# Mutating a minibinder against a Weeksellaceae dehydrogenase

The target is a short-subunit dehydrogenase from Weeksellaceae.

Target sequence: MNIIVTGASRGIGYDVVLEFSKSRDNRIIAIARDYDKLIELQKKCFENYQNKIEIVKFDITTDVIHNNELLNVLKEIETVDIFINNAGILINKKFENLSQEDWSLTFATNVFGPINLIKLIYPKLKNSGFAHIVNISSIGGLERSKKFSGLSAYSASKAALINLTECMAEEFLEDNIFCNCLSLGAINTQMFKEAFPSYNAEISSAEISKFICDFSKKYRKFFNGKVIPIAVSTP

Starting binder: SSPESEREVRRGLEMLRHPSGLVILLYPMFENGNLDEEDVEAAGSTEEVAELAARGYLKMVGAEDDEEALEELKEAVRRAMA

Backbone model:
Amino acid sequence: MNIIVTGASRGIGYDVVLEFSKSRDNRIIAIARDYDKLIELQKKCFENYQNKIEIVKFDITTDVIHNNELLNVLKEIETVDIFINNAGILINKKFENLSQEDWSLTFATNVFGPINLIKLIYPKLKNSGFAHIVNISSIGGLERSKKFSGLSAYSASKAALINLTECMAEEFLEDNIFCNCLSLGAINTQMFKEAFPSYNAEISSAEISKFICDFSKKYRKFFNGKVIPIAVSTP
Amino acid sequence: SSPESEREVRRGLEMLRHPSGLVILLYPMFENGNLDEEDVEAAGSTEEVAELAARGYLKMVGAEDDEEALEELKEAVRRAMA
């Protein structure tokens, strides 16, 4: 499997790359801004699993066609089977204190950057024969979910990503490209407790990352255009 | 089938009312070997994929031979996929 993961330098994206690297058949391109963290990840994947992942320093808000490292790595592959869109930023400010720059940065990172990267890799997604785009969103982006003061730019950007998922799923179906959204948070539901028996506390980054990997690969034929909330049930 | 198996079939049907429920059921089916990744990859249609999951669930709850439950679960999986 040829796999691209954004936001790979920390948290969920980092652990998703680690989990995918357990299979030597996976060719992984890990993309993030923090190159030192990507080097650390590359060493772990090799030492633990004998998987020599590829790493790319790239700021998703910048022009994809001018990043030579990204373009050079992409030249070496004919297909992309799985794209994990995990890069994101959260600016926590009350609405009246959000600058135009805060809004622009939020949407450039969470919406426009992913769009431009998907456009760049689209021929390789098509060449896969059955590609899967997994957009990592947030519970706060869901229609009628509880909203929190200070998160309006973030939540709006994640709602845009949810809607784009449904649009892309419809449009890309003729090219056999599936597109789904995982809207993350802490889940405290009976259904999720059964799937993750140690759930009595917060879902760990490792647990959610294993799930993201299974969803993107093992479950990919079961879902298209779906928005799957992975969160603690709230009143 | 046993009362326990019938209760688990009804539980599966209830969970399959939503795509999230299908996700929750798929996880243990793959982990326990009741659903095989290679079989899913080889499946050529939505109907075949739904049948694989329905049979995997019946195997997991000890109702593998229940053809009426199979048809109900296939339809429920197909609806959750749609």

Every structure and binding outcome here is a prediction from modeled complexes, not a measurement.

## Mutant 1

Problem: If we introduce I24V, L26K and E31K into helix 2, should we expect the binder to improve?

Solution: No, expect a steep decline. Originally, I24 touches target M191 and A195, L26 rests against target Y219, F222 and F223, and E31 forms salt bridges with target K210 and K218. The mutant cannot be placed reliably, but lysine probably suits neither the aromatic patch nor the positive one.

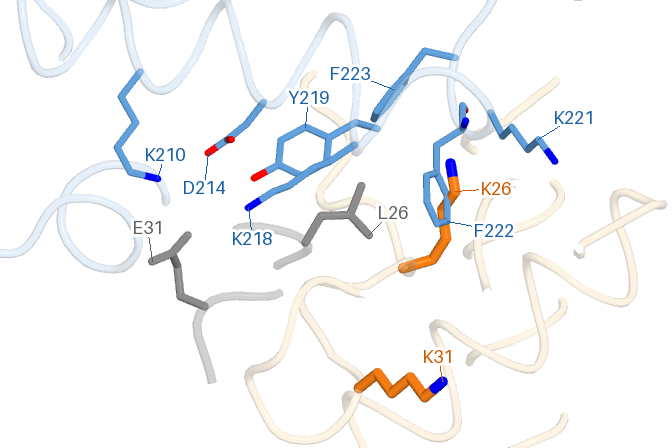
L26K and E31K overlaid on the earlier pose near target K210, K218 and F222, with old side chains gray, new ones orange and target residues blue. Each close-up shows one of several predicted models, with close polar atoms joined by dashes; the text follows the consensus of the predictions, so the two can differ.

## Mutant 2

Problem: Do I24V, L26A and E31D reduce the starting binder's affinity?

Solution: Yes, predicted affinity drops sharply. Binder V24 has no stable contact, A26 reaches only Y219 of the target's aromatic patch, and D31 pairs with target K210 but not K218. Each side chain is shorter, and the lost reach may outweigh new contacts by binder V23 and Y27.

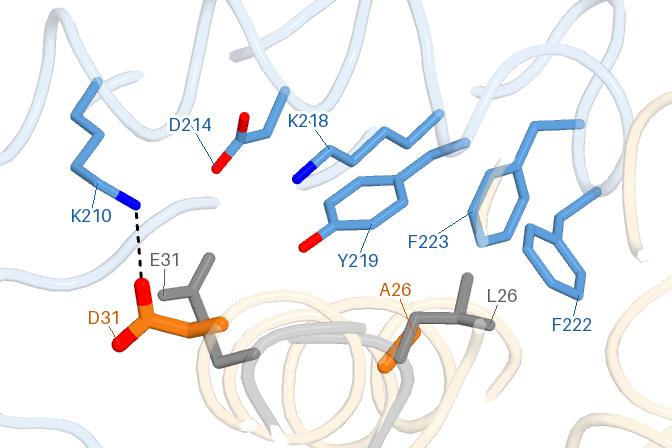
L26A and E31D near target K210, K218, Y219, F222 and F223.

## Mutant 3

Problem: What's the likely effect of L26F alone?

Solution: Likely a large loss in binding, with no dependable pose. Phenylalanine is hydrophobic like leucine, but larger and flat, which suggests that target Y219, F222 and F223 select for shape too.

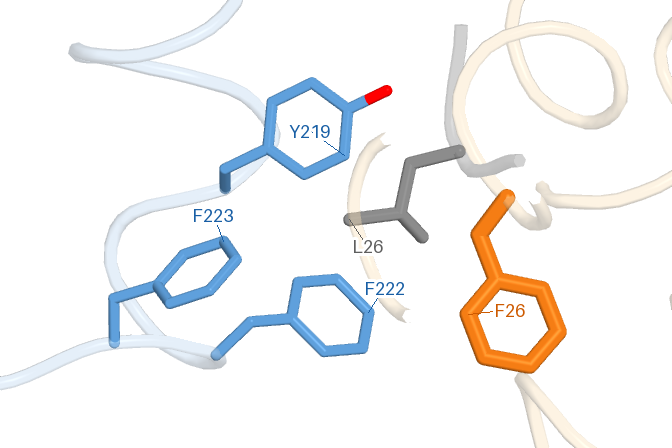
L26F beside target Y219, F222 and F223.

## Mutant 4

Problem: Should we expect R11E, V23I and A50V to improve the binder?

Solution: No, expect no meaningful change. In helix 1, R11E gives up a salt bridge to target E194. In helix 2, I23 keeps valine's hydrophobic contacts with target F211, F223 and I228, while position 50 in helix 4 has no consistent partner before or after. The start remains the best design so far.

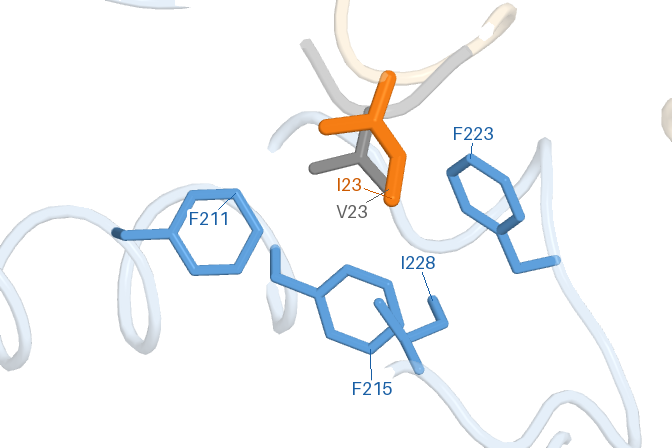
V23I among target F211, F215, F223 and I228.

## Mutant 5

Problem: Do I24L, L26V and E31Y reduce affinity?

Solution: Yes, modeled affinity falls greatly, and the binder's placement becomes uncertain. Tyrosine cannot replace the salt bridges to target K210 and K218, and valine may underfill the aromatic patch, though neither effect is isolated.

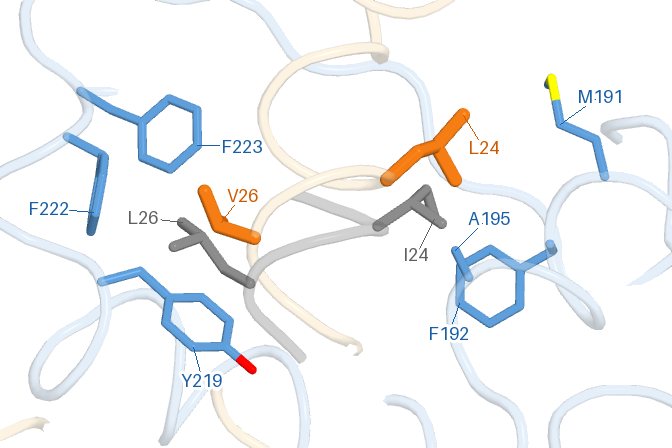
L26V and I24L with target M191, A195, Y219, F222 and F223.

## Mutant 6

Problem: What's the likely effect of A43G, in the loop after helix 3?

Solution: Likely a severe loss, and no convincing complex forms. Binder A43 hydrogen-bonds through its backbone to target K221. Glycine could do the same, but its flexibility may unsettle the loop.

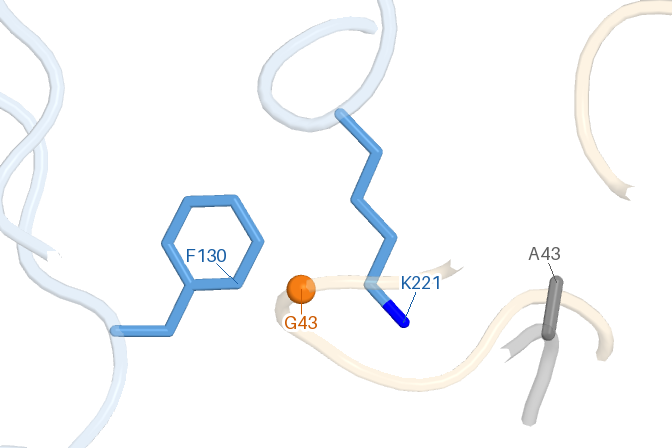
A43G overlaid on the earlier pose near target F130 and K221.

## Mutant 7

Problem: If we introduce P28L into helix 2, should the binder improve?

Solution: Yes, improvement is expected. Contacts do not explain it: neither residue consistently touches the target, and binder F30 loses contact with target F222. Proline disrupts helical hydrogen bonding, so leucine may steady the helix. With P28L, this becomes the best design so far and the base for further mutation.

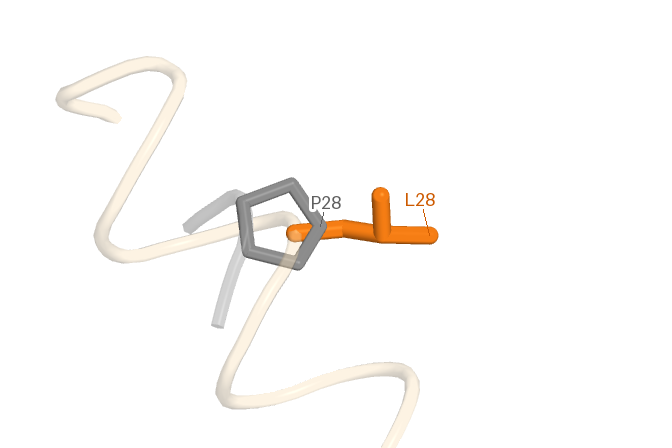
P28L, with no target residue near enough to draw.

## Mutant 8

Problem: Does adding Y27W, E41W and V49R reduce affinity?

Solution: Yes, predicted affinity decreases greatly. Binder position 27 goes from grazing target Y219 to lying against F192. In helix 3, W41 touches target F130, R220 and K221 but gives up the R220 salt bridge. In helix 4, R49 keeps valine's packing partners but brings positive charge beside target K221, probably causing repulsion.

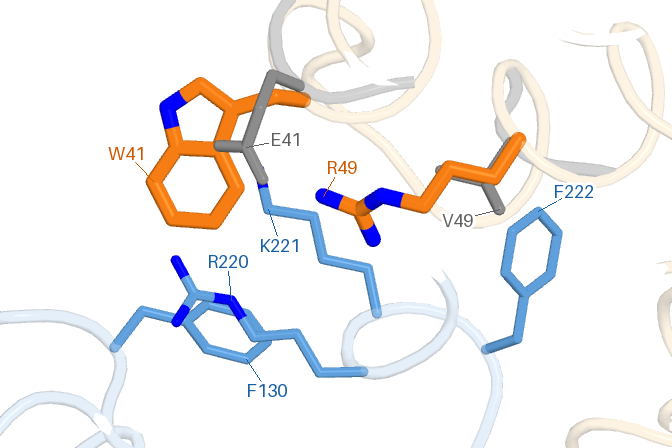
E41W and V49R near target F130, R220, K221 and F222, with the old binder overlaid on the new pose.

## Mutant 9

Problem: What's the likely effect of P19Q, S20N and L26F, all in helix 2?

Solution: Likely a large loss. Binder Q19 adds contact with target F223, N20 hydrogen-bonds to target Y199 and the P229 backbone, and F26 keeps leucine's aromatic partners. However, binder L22, E37 and V49 lose target F222, K217 and K221, respectively. L26F is a plausible cause, given its result alone.

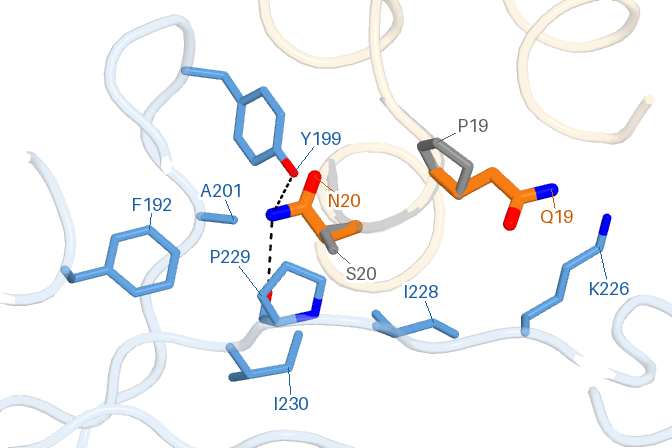
S20N and P19Q near target Y199, K226 and P229, with the old binder overlaid on the new pose.

## Mutant 10

Problem: Should we expect improvement from V23L, E31L and A43V?

Solution: No, expect a decline. Binder L23 trades target F211 and I228 for F215 and Y219, and V43 keeps the backbone bond to target K221. Uncharged L31 loses the salt bridge to target K210, which may contribute.

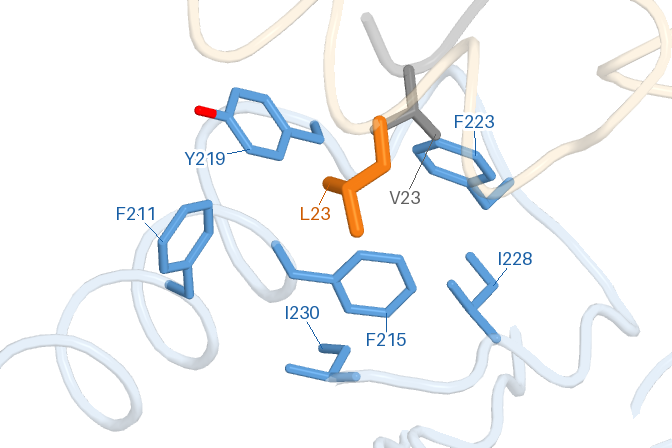
V23L among target F211, F215, Y219, F223 and I228.

## Mutant 11

Problem: Do F30W, E37I and A43E reduce affinity?

Solution: Yes, computed affinity plunges, leaving no trustworthy pose. Beforehand, F30 in helix 2 lies against target K218 and Y219, and E37 in helix 3 pairs with target K217. Tryptophan may crowd its site, and isoleucine cannot form a salt bridge. The part played by A43E is unclear.

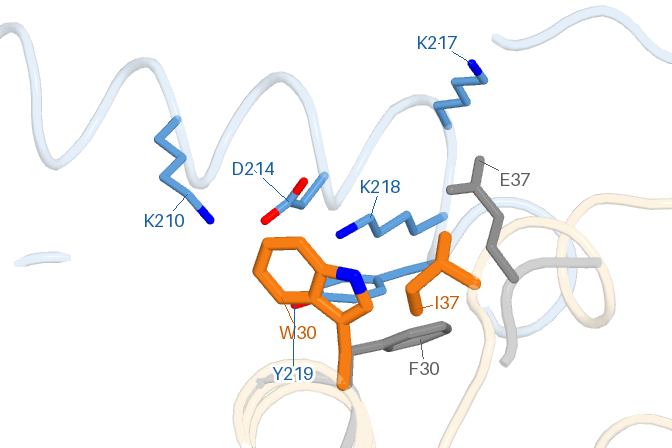
F30W and E37I overlaid on the earlier pose near target K217, K218 and Y219.

## Mutant 12

Problem: What's the likely effect of R11A in helix 1?

Solution: Likely a loss in binding. In the best design so far, R11 has no lasting target contact, and alanine makes none either, so the contacts leave this unexplained.

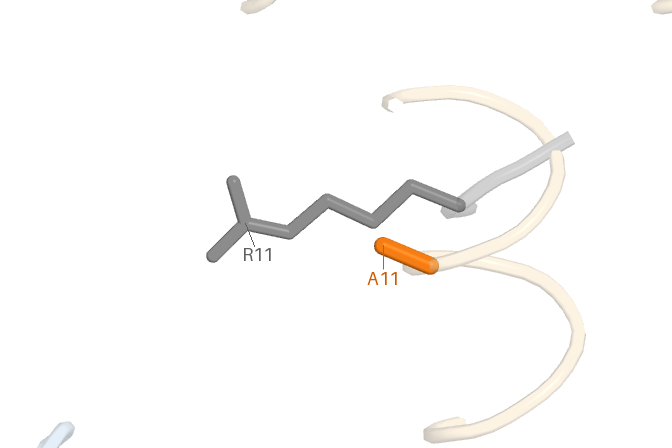
R11A, with no target residue close enough to show.

## Mutant 13

Problem: If we introduce E37R, should the binder improve?

Solution: No, expect a steep decline. The glutamate pairs with target K217 and rests on K218, whereas arginine only brushes K218. These lysines probably favor a negative partner and repel a positive one.

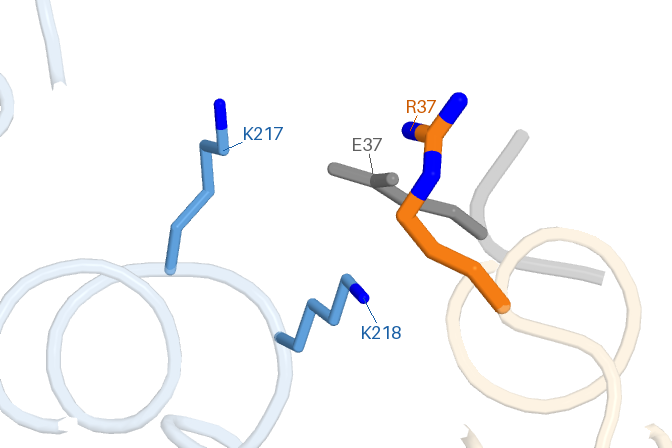
E37R beside target K217 and K218.

## Mutant 14

Problem: Do L26F and the loop mutations L35K and A43L reduce affinity?

Solution: Yes, predicted affinity is far lower. Before the change, binder L35 skims target F222 and the A43 backbone bonds to target K221. The new contacts cannot be read reliably, but L26F in the aromatic patch could be enough to explain the loss.

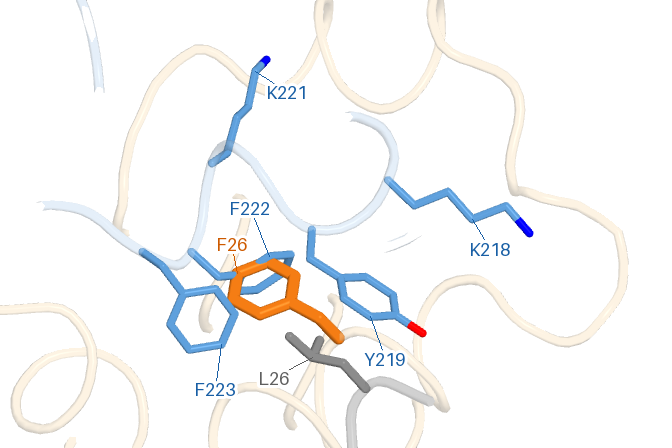
L26F near target Y219, F222 and F223.

## Mutant 15

Problem: What's the likely effect of L26F, Y27F and A82M?

Solution: Likely a large loss. Binder F27 gains target I203, E207, K210 and F211, and terminal M82 keeps alanine's backbone bond to target K226. But the binder shifts, perhaps to accommodate F26, and its E37 and E41 lose their salt bridges to target K217 and R220.

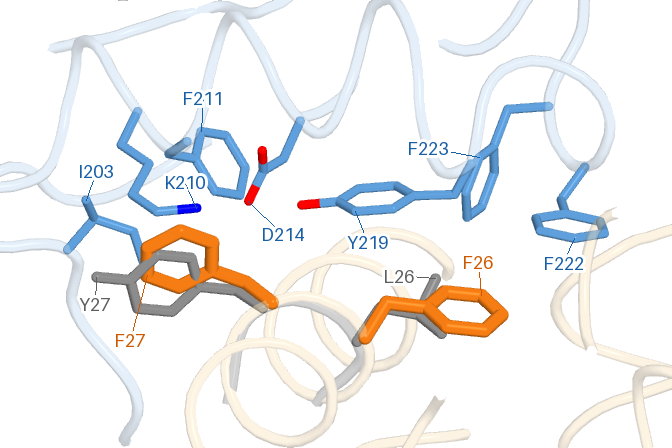
L26F and Y27F near target I203, F211, Y219 and F222, with the old binder overlaid on the new pose.

## Mutant 16

Problem: Should we expect V23W, F30D and E41Q to improve the binder?

Solution: No, expect a major decline. Binder W23 keeps valine's partners, D30 forms a salt bridge with target K218 but approaches negative D214, and Q41 replaces the salt bridge to target R220 with a hydrogen bond. The pose moves, possibly because of tryptophan's bulk, and binder E31 loses target K210.

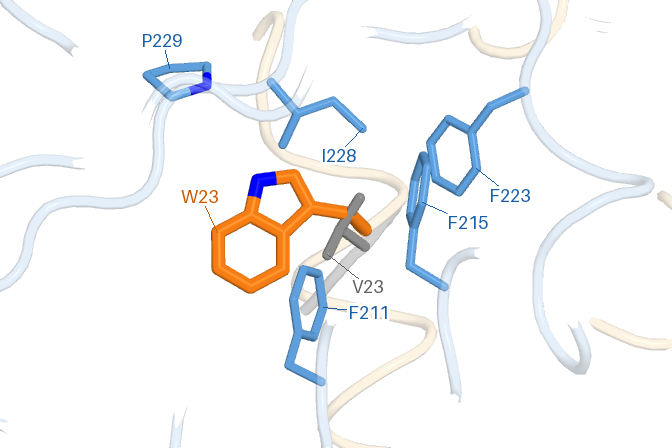
V23W among target F211, F215, F223 and I228.

## Mutant 17

Problem: Do R11A, V23A and A82S reduce affinity?

Solution: No, predicted affinity increases. Binder A23 keeps target F211 and F223 but releases I228, A11 grazes target F196, and S82 retains the backbone bond to target K226. Binder I24 and Y27 now reach target I203, and Y27 also meets target F211.

A smaller residue at 23 may let helix 2 settle closer, but no single mutation can be credited, and R11A alone is unfavorable. All three carry forward, with P28L, in the best design so far.

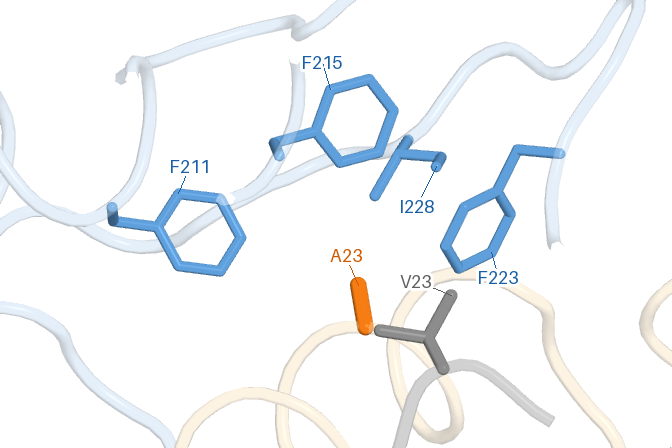
V23A among target F211, F215, F223 and I228.

## Mutant 18

Problem: What's the likely effect of N32R in helix 2?

Solution: Likely no real change. The asparagine has no regular target partner and arginine only just reaches target Y199, suggesting a peripheral position. N32R is not kept.

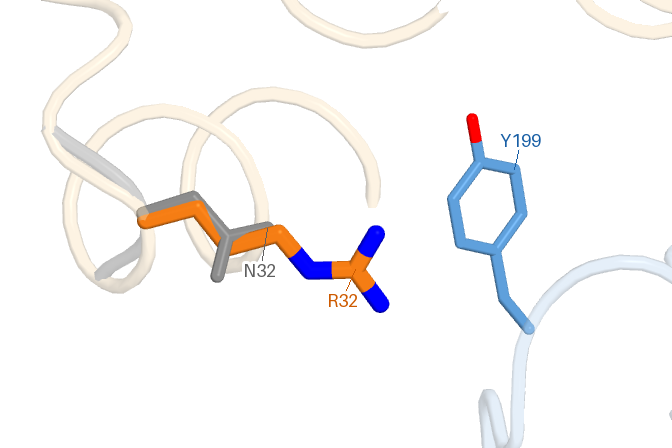
N32R near target Y199.

## The overall best design

Mutant 17, carrying R11A, V23A, P28L and A82S, is predicted to bind far better than the start.

Final sequence: SSPESEREVRAGLEMLRHPSGLAILLYLMFENGNLDEEDVEAAGSTEEVAELAARGYLKMVGAEDDEEALEELKEAVRRAMS

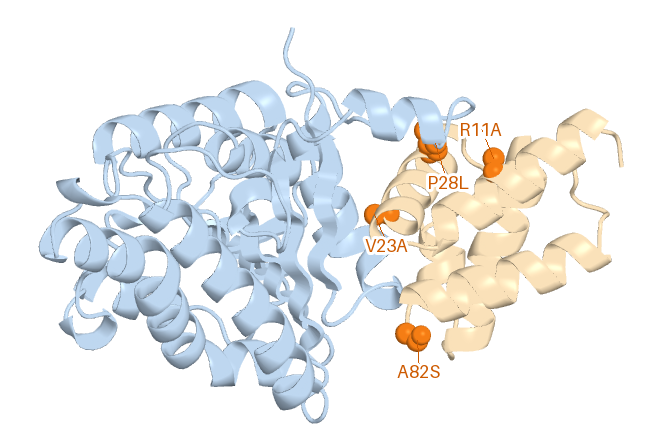
The final complex, with the target pale blue, the binder pale orange and the side chains of R11A, V23A, P28L and A82S as orange spheres.

## What this target wants

The predictions favor a hydrophobic face on binder helix 2, with L22, A23 and L26 covering target F211, Y219, F222 and F223, and I24, Y27 and F30 extending the contact. Position 26 favors leucine, as every mutant replacing it fares far worse. Position 23 accepts alanine, valine or isoleucine, while mutants containing leucine or tryptophan there decline. At 28, leucine is preferred to proline and reaches target Y199 in the final model.

Around this core, the models favor binder glutamates at 31, 37 and 41, facing target K210, K217 and R220, though only 37 is tested alone. Target K221 is held by the backbone of binder V40, E41 and A43, with nonpolar V49 alongside. The predictions argue against glycine at 43, positive charge beside these basic target residues, and extra packing that comes at the cost of the salt bridges.